# Interface mutations in a minibinder against Prophage PssSM-01

The starting design was a helical minibinder of 88 residues, modeled with its first two helices and their connecting loop set against the target, a protein from Prophage PssSM-01.

Target sequence: MNHLPAVLEYQDVLKAAALAFLERHQCEHLGDDQQLFDRAVQHLVTDYDVLTTTAEKLVHLACSDMSAIRDRQRLDMKSSTSTHTVIIDPATGNAWAVPVSLIYERILNAPDNGRFRIAAP

Starting binder sequence: SEKAKMRPSLITMVVEFNLADSPEQIEKVIKKSTKKFKKFGVNFDQKELFKEFLKVKKEAKGSDKENFLKAMRYVHSKMYKKVEKKLN

Along binder helix 1, Ile11, Val14 and Val15 rested on a target helix bearing Val7, Tyr10 and Gln11. Binder Glu16 lay against target Val50, Leu51 and Thr54, while binder Leu19 reached target Gln11 and Leu58. The loop and helix 2 supplied polar contacts: binder Asp21 and Gln25 met target Lys57, and binder Lys32 and Lys36 met target Asp49.

All structures here were computed, and every verdict on binding is a prediction from a modeled interface, not a measurement.

## Trial 1: L19Q

L19Q made a far poorer predicted binder than the starting design. Binder Leu19 had packed against target Gln11 and Leu58, with its backbone hydrogen-bonded to target Lys57. The variant could not be placed reliably on the target, but a polar amide is plausibly a poor substitute for a hydrocarbon side chain beside Leu58.

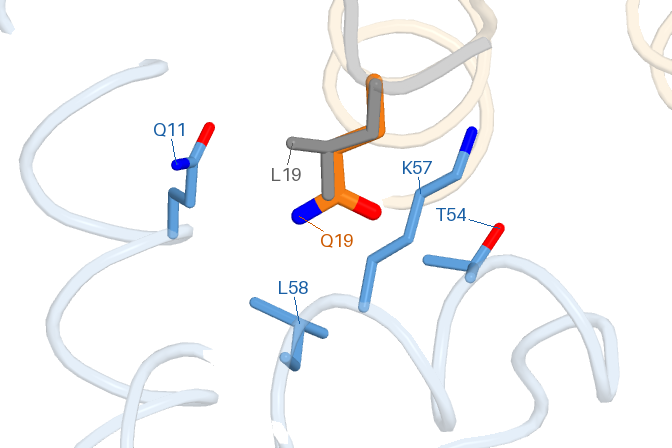
L19Q laid onto the earlier pose, with the old side chain gray, the new one orange, and target Gln11, Thr54, Lys57 and Leu58 blue. Here and below, any dashes link polar atoms that lie close in one sampled model; the text follows the consensus of the predictions, so the two can differ.

## Trial 2: L19R

L19R scored far below the starting design. No dependable binding geometry emerged. Arginine would bring a positive charge close to target Lys57 while giving up leucine's compact nonpolar shape, and either change could have contributed.

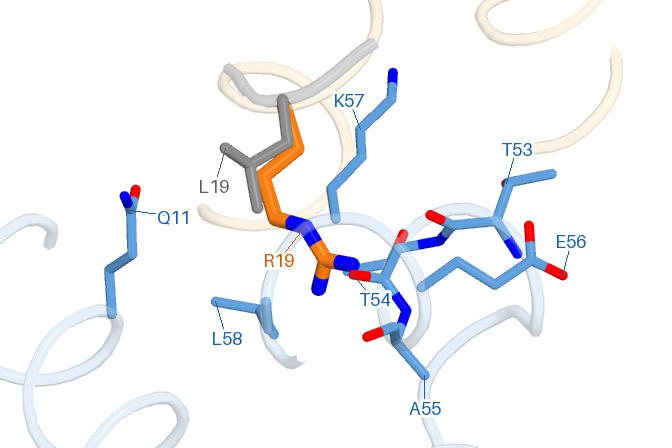
L19R superimposed on the earlier pose, near target Gln11, Thr54, Lys57 and Leu58.

## Trial 3: V14I

The helix 1 mutation V14I was predicted to diminish binding. Binder Val14 had rested on target Val7, whereas the variant's placement was uncertain. Isoleucine keeps valine's branching and adds only a methylene group, so the result suggested that there was little spare room here.

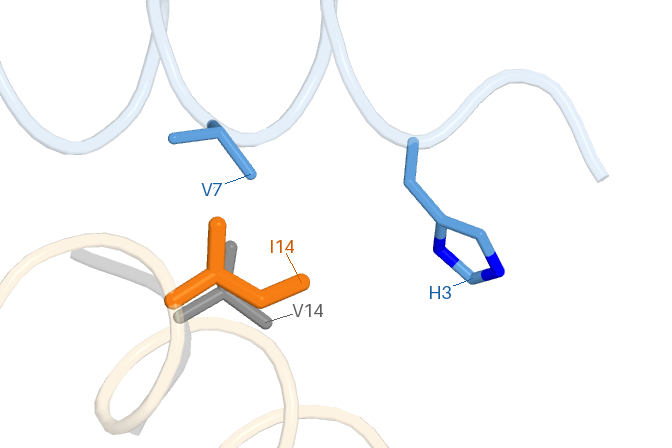
V14I beside target His3 and Val7.

## Trial 4: V14L/A20D

V14L/A20D came out far behind the starting design in the prediction. Binder Val14 had contacted target Val7, and Ala20, in the binder loop, had only grazed target Lys57. Leucine may have crowded Val7, or aspartate may have disturbed the loop. The pair gave no trustworthy pose, and their effects could not be separated.

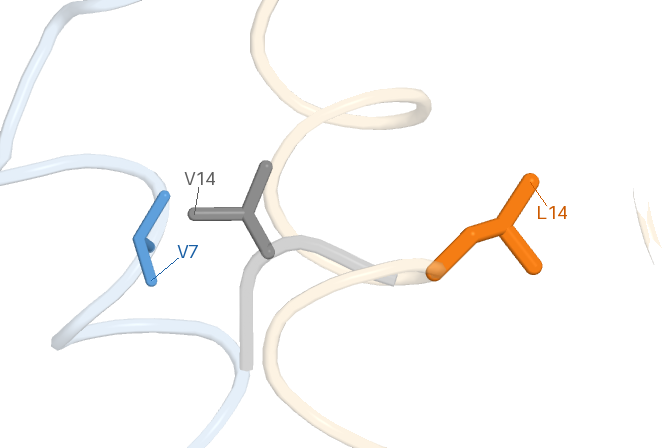
V14L laid onto the earlier pose next to target Val7.

## Trial 5: R7K/A20V

The R7K/A20V variant was a poorer predicted binder than the start. Arg7, in binder helix 1, had no persistent target partner, and binder Ala20 had scarcely reached target Lys57. These sparse contacts did not explain the loss, and the variant's position on the target was unresolved.

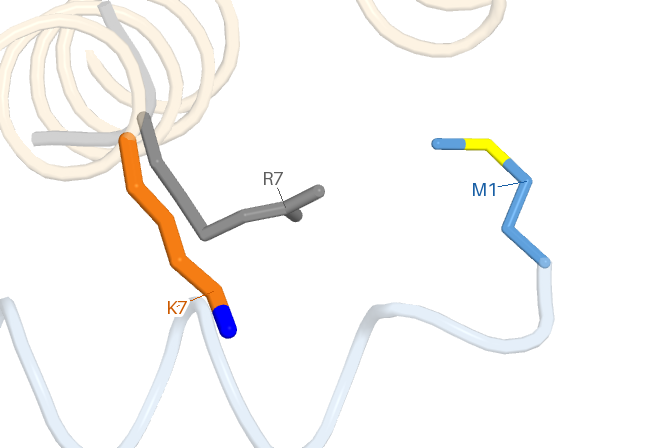
R7K shown with target Met1.

## Trial 6: N18V/K32L

Together, N18V/K32L were predicted to diminish binding sharply. Binder Asn18 had brushed target Leu4 and Val7, while binder Lys32 had lain against target Asp49 and Leu51 and donated a hydrogen bond to the Asp49 backbone. A leucine side chain cannot make that bond, but without a reliable pose or separate variants, neither mutation could take the blame alone.

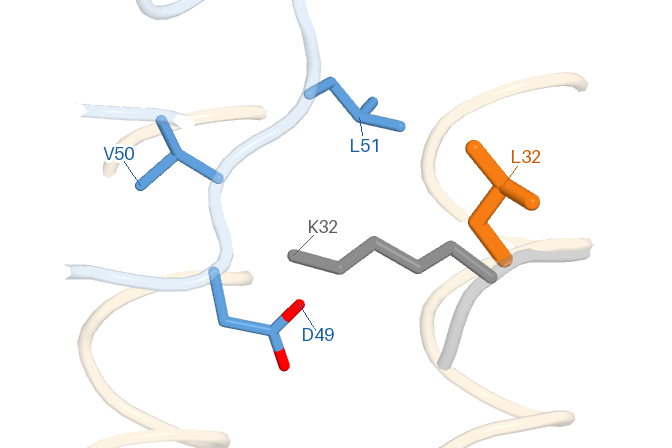
K32L beside target Asp49, Val50 and Leu51.

## Trial 7: Q25G

Q25G scored below the starting design. Gln25, in binder helix 2, had accepted a hydrogen bond from target Lys57. Glycine has no side chain to do so and also tends to loosen helices. Both explanations remained inferences, since the modeled complex was uncertain.

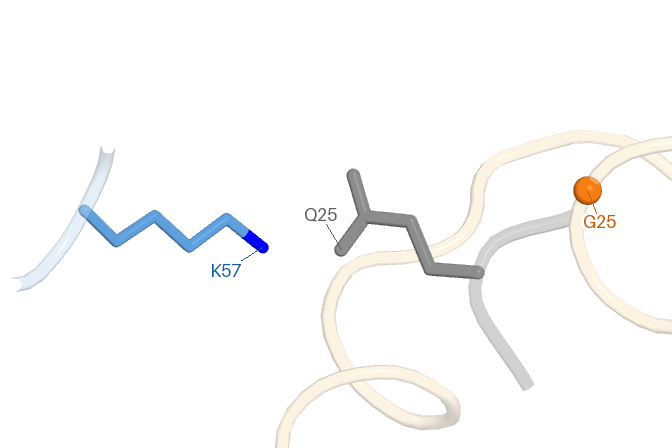
Q25G overlaid on the earlier pose with target Lys57.

## Trial 8: E16I/E84S

E16I/E84S yielded a much poorer predicted binder. Binder Glu16 had nestled against target Val50, Leu51 and Thr54, hydrogen-bonding to the Leu51 backbone and to Thr54. Glu84, in binder helix 4, had made no lasting target contact. Isoleucine's lack of a polar group was therefore the likelier cause, although it was not tested alone and no convincing pose resulted.

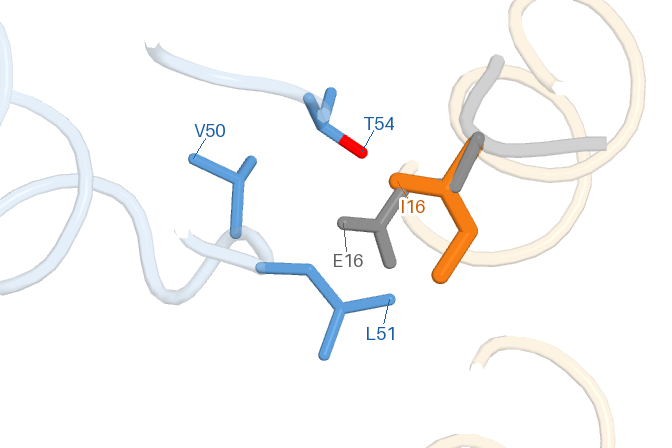
E16I laid onto the earlier pose among target Val50, Leu51 and Thr54.

## Trial 9: D21Q

With D21Q, the design fell far behind in the prediction. Asp21, in the binder loop, had formed a salt bridge with target Lys57, which neutral glutamine cannot reproduce. The variant could not be positioned with confidence, but the result suggested that a short, acidic side chain suited this spot. The starting sequence remained the best design so far.

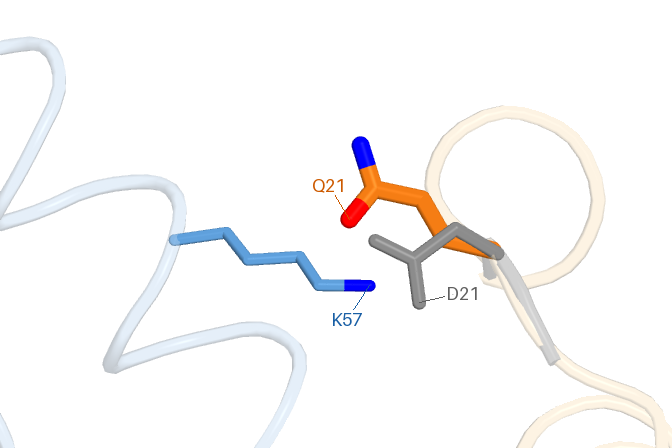
D21Q superimposed on the earlier pose beside target Lys57.

## Trial 10: I11Q

I11Q made a better predicted binder than the start. The binder's new Gln11 packed against target Tyr10, as isoleucine had, and binder Asn18 gained a hydrogen bond to the target's own Gln11. Glutamine can lay its methylene groups on an aromatic ring while presenting its amide to water, which may have let helix 1 settle more favorably. I11Q was carried forward.

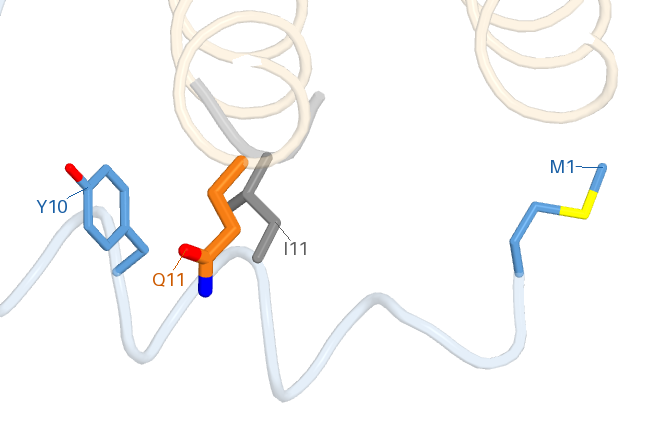
I11Q with target Met1 and Tyr10.

## Trial 11: V14S

Added to the I11Q design, V14S was predicted to boost binding greatly. Serine preserved the contact with target Val7. Elsewhere, binder Val29 now met target Leu51, and binder Arg73 met target Met1. Given the earlier loss with isoleucine, a smaller residue probably allowed the proteins to fit more closely. I11Q/V14S became the best design so far.

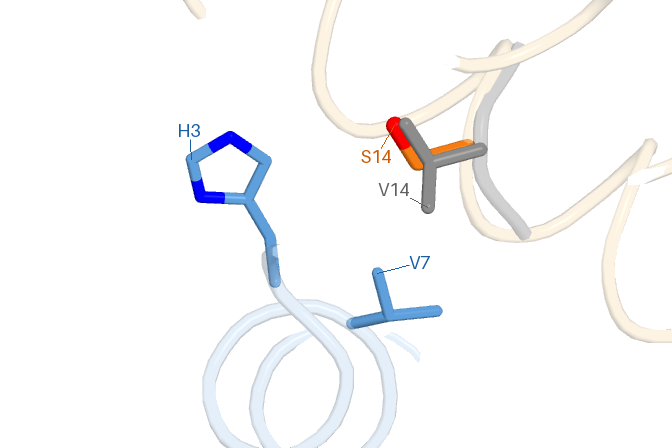
V14S beside target His3 and Val7.

## Trial 12: Q11N/S14R

Q11N/S14R scored below the I11Q/V14S design. Binder Asn11 still rested on target Tyr10, but Arg14 left target Val7 and only skimmed target Glu9. Binder Asn18 lost its contact with Val7 and its hydrogen bond to target Gln11, and binder Val29 parted from target Leu51. This fitted a preference for a small residue at position 14, though the shorter amide at position 11 may also have mattered.

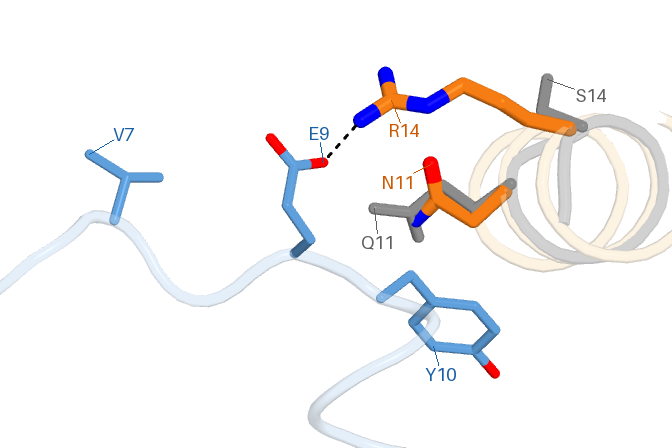
Q11N/S14R near target Val7, Glu9 and Tyr10.

## Trial 13: L19Y

In the prediction, L19Y came out far behind the best design so far. Tyrosine retained leucine's contacts and additionally packed against target Thr54, Lys57 and Leu61. Binder Thr12 gained a contact with target Val50, while binder Glu16 lost its hydrogen bond to Thr54. These changes did not readily explain so large a loss. Perhaps the bulky ring touched more of the target while fitting it less well.

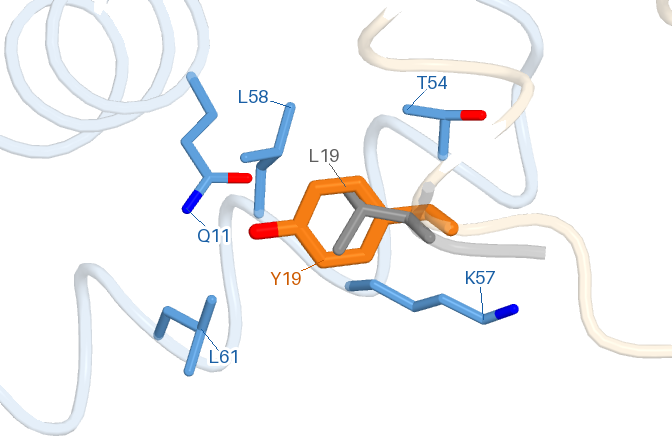
L19Y among target Gln11, Thr54, Lys57, Leu58 and Leu61.

## Trial 14: K32N

K32N was predicted to diminish binding relative to I11Q/V14S. Asparagine still touched target Leu51 but gave up lysine's packing and hydrogen bond with target Asp49. Binder Lys36 picked up a bond to the Asp49 backbone, binder Thr12 and Leu19 gained packing against target Val50 and Lys57 respectively, and binder Glu16 lost its bond to target Thr54. Lysine's reach and charge seemed better suited to the acidic target loop.

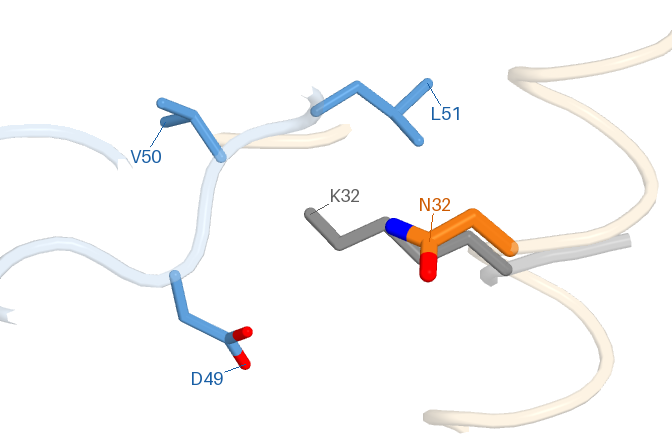
K32N next to target Asp49, Val50 and Leu51.

## Trial 15: T12I/L19Y

T12I/L19Y scored far below the best design so far. Binder Thr12 had lightly touched target Tyr10, Tyr48, Asp49 and Val50, whereas Ile12 settled against Tyr10. Binder Tyr19 kept leucine's contacts, adding a hydrogen bond to target Gln11 and packing against target Lys57 and Leu61. However, binder Val29 and Arg73 separated from target Leu51 and Met1. Since L19Y alone had caused a large loss, tyrosine was the likely cause here too.

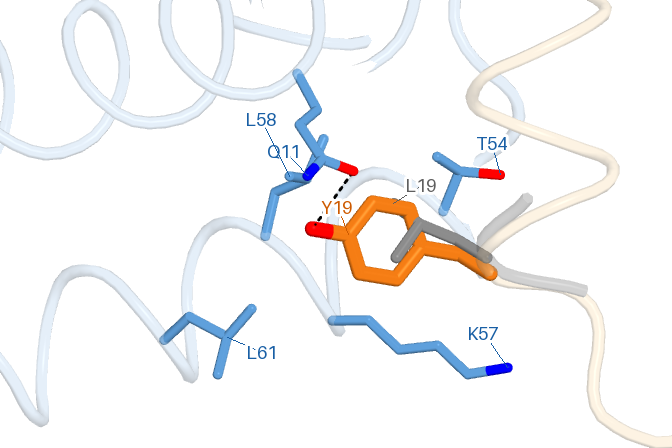
L19Y in the paired variant, with target Gln11, Thr54, Lys57, Leu58 and Leu61.

## Trial 16: Y80F

Y80F scored about level with the best design so far. At this site in binder helix 4, both rings lay against target His3, suggesting that the tyrosine hydroxyl contributed little. The mutation was not carried forward.

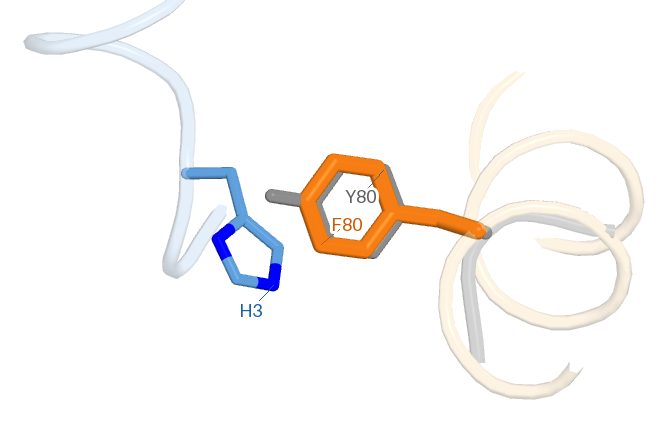
Y80F beside target His3.

## Trial 17: E16Q/Q25E

E16Q/Q25E came out ahead of I11Q/V14S in the prediction. Binder Gln16 kept the packing against target Val50, Leu51 and Thr54 and the hydrogen bond to the Leu51 backbone. The bond to Thr54 disappeared, so it was apparently dispensable in this setting. Binder Glu25 replaced a hydrogen bond to target Lys57 with a salt bridge and also hydrogen-bonded to target Thr53.

Further along helix 2, binder Lys28 met target Leu51. Binder Lys32 gained a contact with target Val50 and exchanged its bond to the target Asp49 backbone for a salt bridge with that residue. Moving a negative charge toward Lys57 plausibly helped, but neither mutation was tested alone. Both were kept.

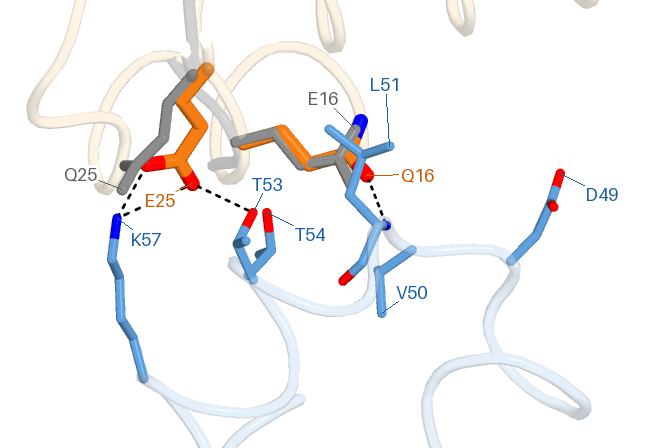
E16Q/Q25E with target Asp49, Val50, Leu51, Thr53, Thr54 and Lys57.

## The I11Q/V14S/E16Q/Q25E design

The best design overall carried I11Q/V14S/E16Q/Q25E. It was a far better predicted binder than the start, and its interface was modeled with confidence.

Final binder sequence: SEKAKMRPSLQTMSVQFNLADSPEEIEKVIKKSTKKFKKFGVNFDQKELFKEFLKVKKEAKGSDKENFLKAMRYVHSKMYKKVEKKLN

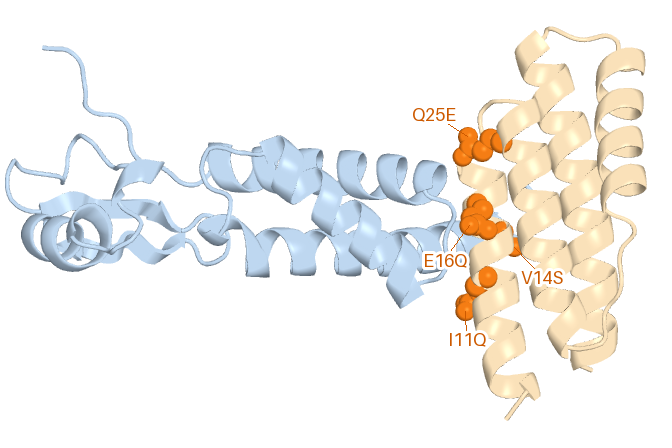
The whole final complex, with the target pale blue, the binder pale orange and the side chains that differ from the start as orange spheres.

## What the predictions favored

Binder helix 1 carried the center of the interface. The predictions favored glutamine over isoleucine at position 11, against target Tyr10, and a small serine at position 14, against target Val7. Leucine was the preferred residue of those tried at position 19, beside target Leu58. Position 16 appeared to need a polar side chain able to hydrogen-bond to the target Leu51 backbone, as both glutamate and glutamine did. Binder Val15 and Asn18 also contacted the target, though neither was varied alone.

Around this center, the predictions favored complementary charges: binder Asp21 and Glu25 facing target Lys57, and binder Lys32 and Lys36 facing target Asp49. Binder helix 4 covered the target's N terminus, where either tyrosine or phenylalanine served at position 80.

The mutations to avoid, by these predictions, were larger residues at binder position 14, polar, charged or bulky replacements for Leu19, glycine at position 25, and removal of the charge at Asp21 or Lys32. As tyrosine at position 19 showed, touching more of the target did not by itself improve predicted binding.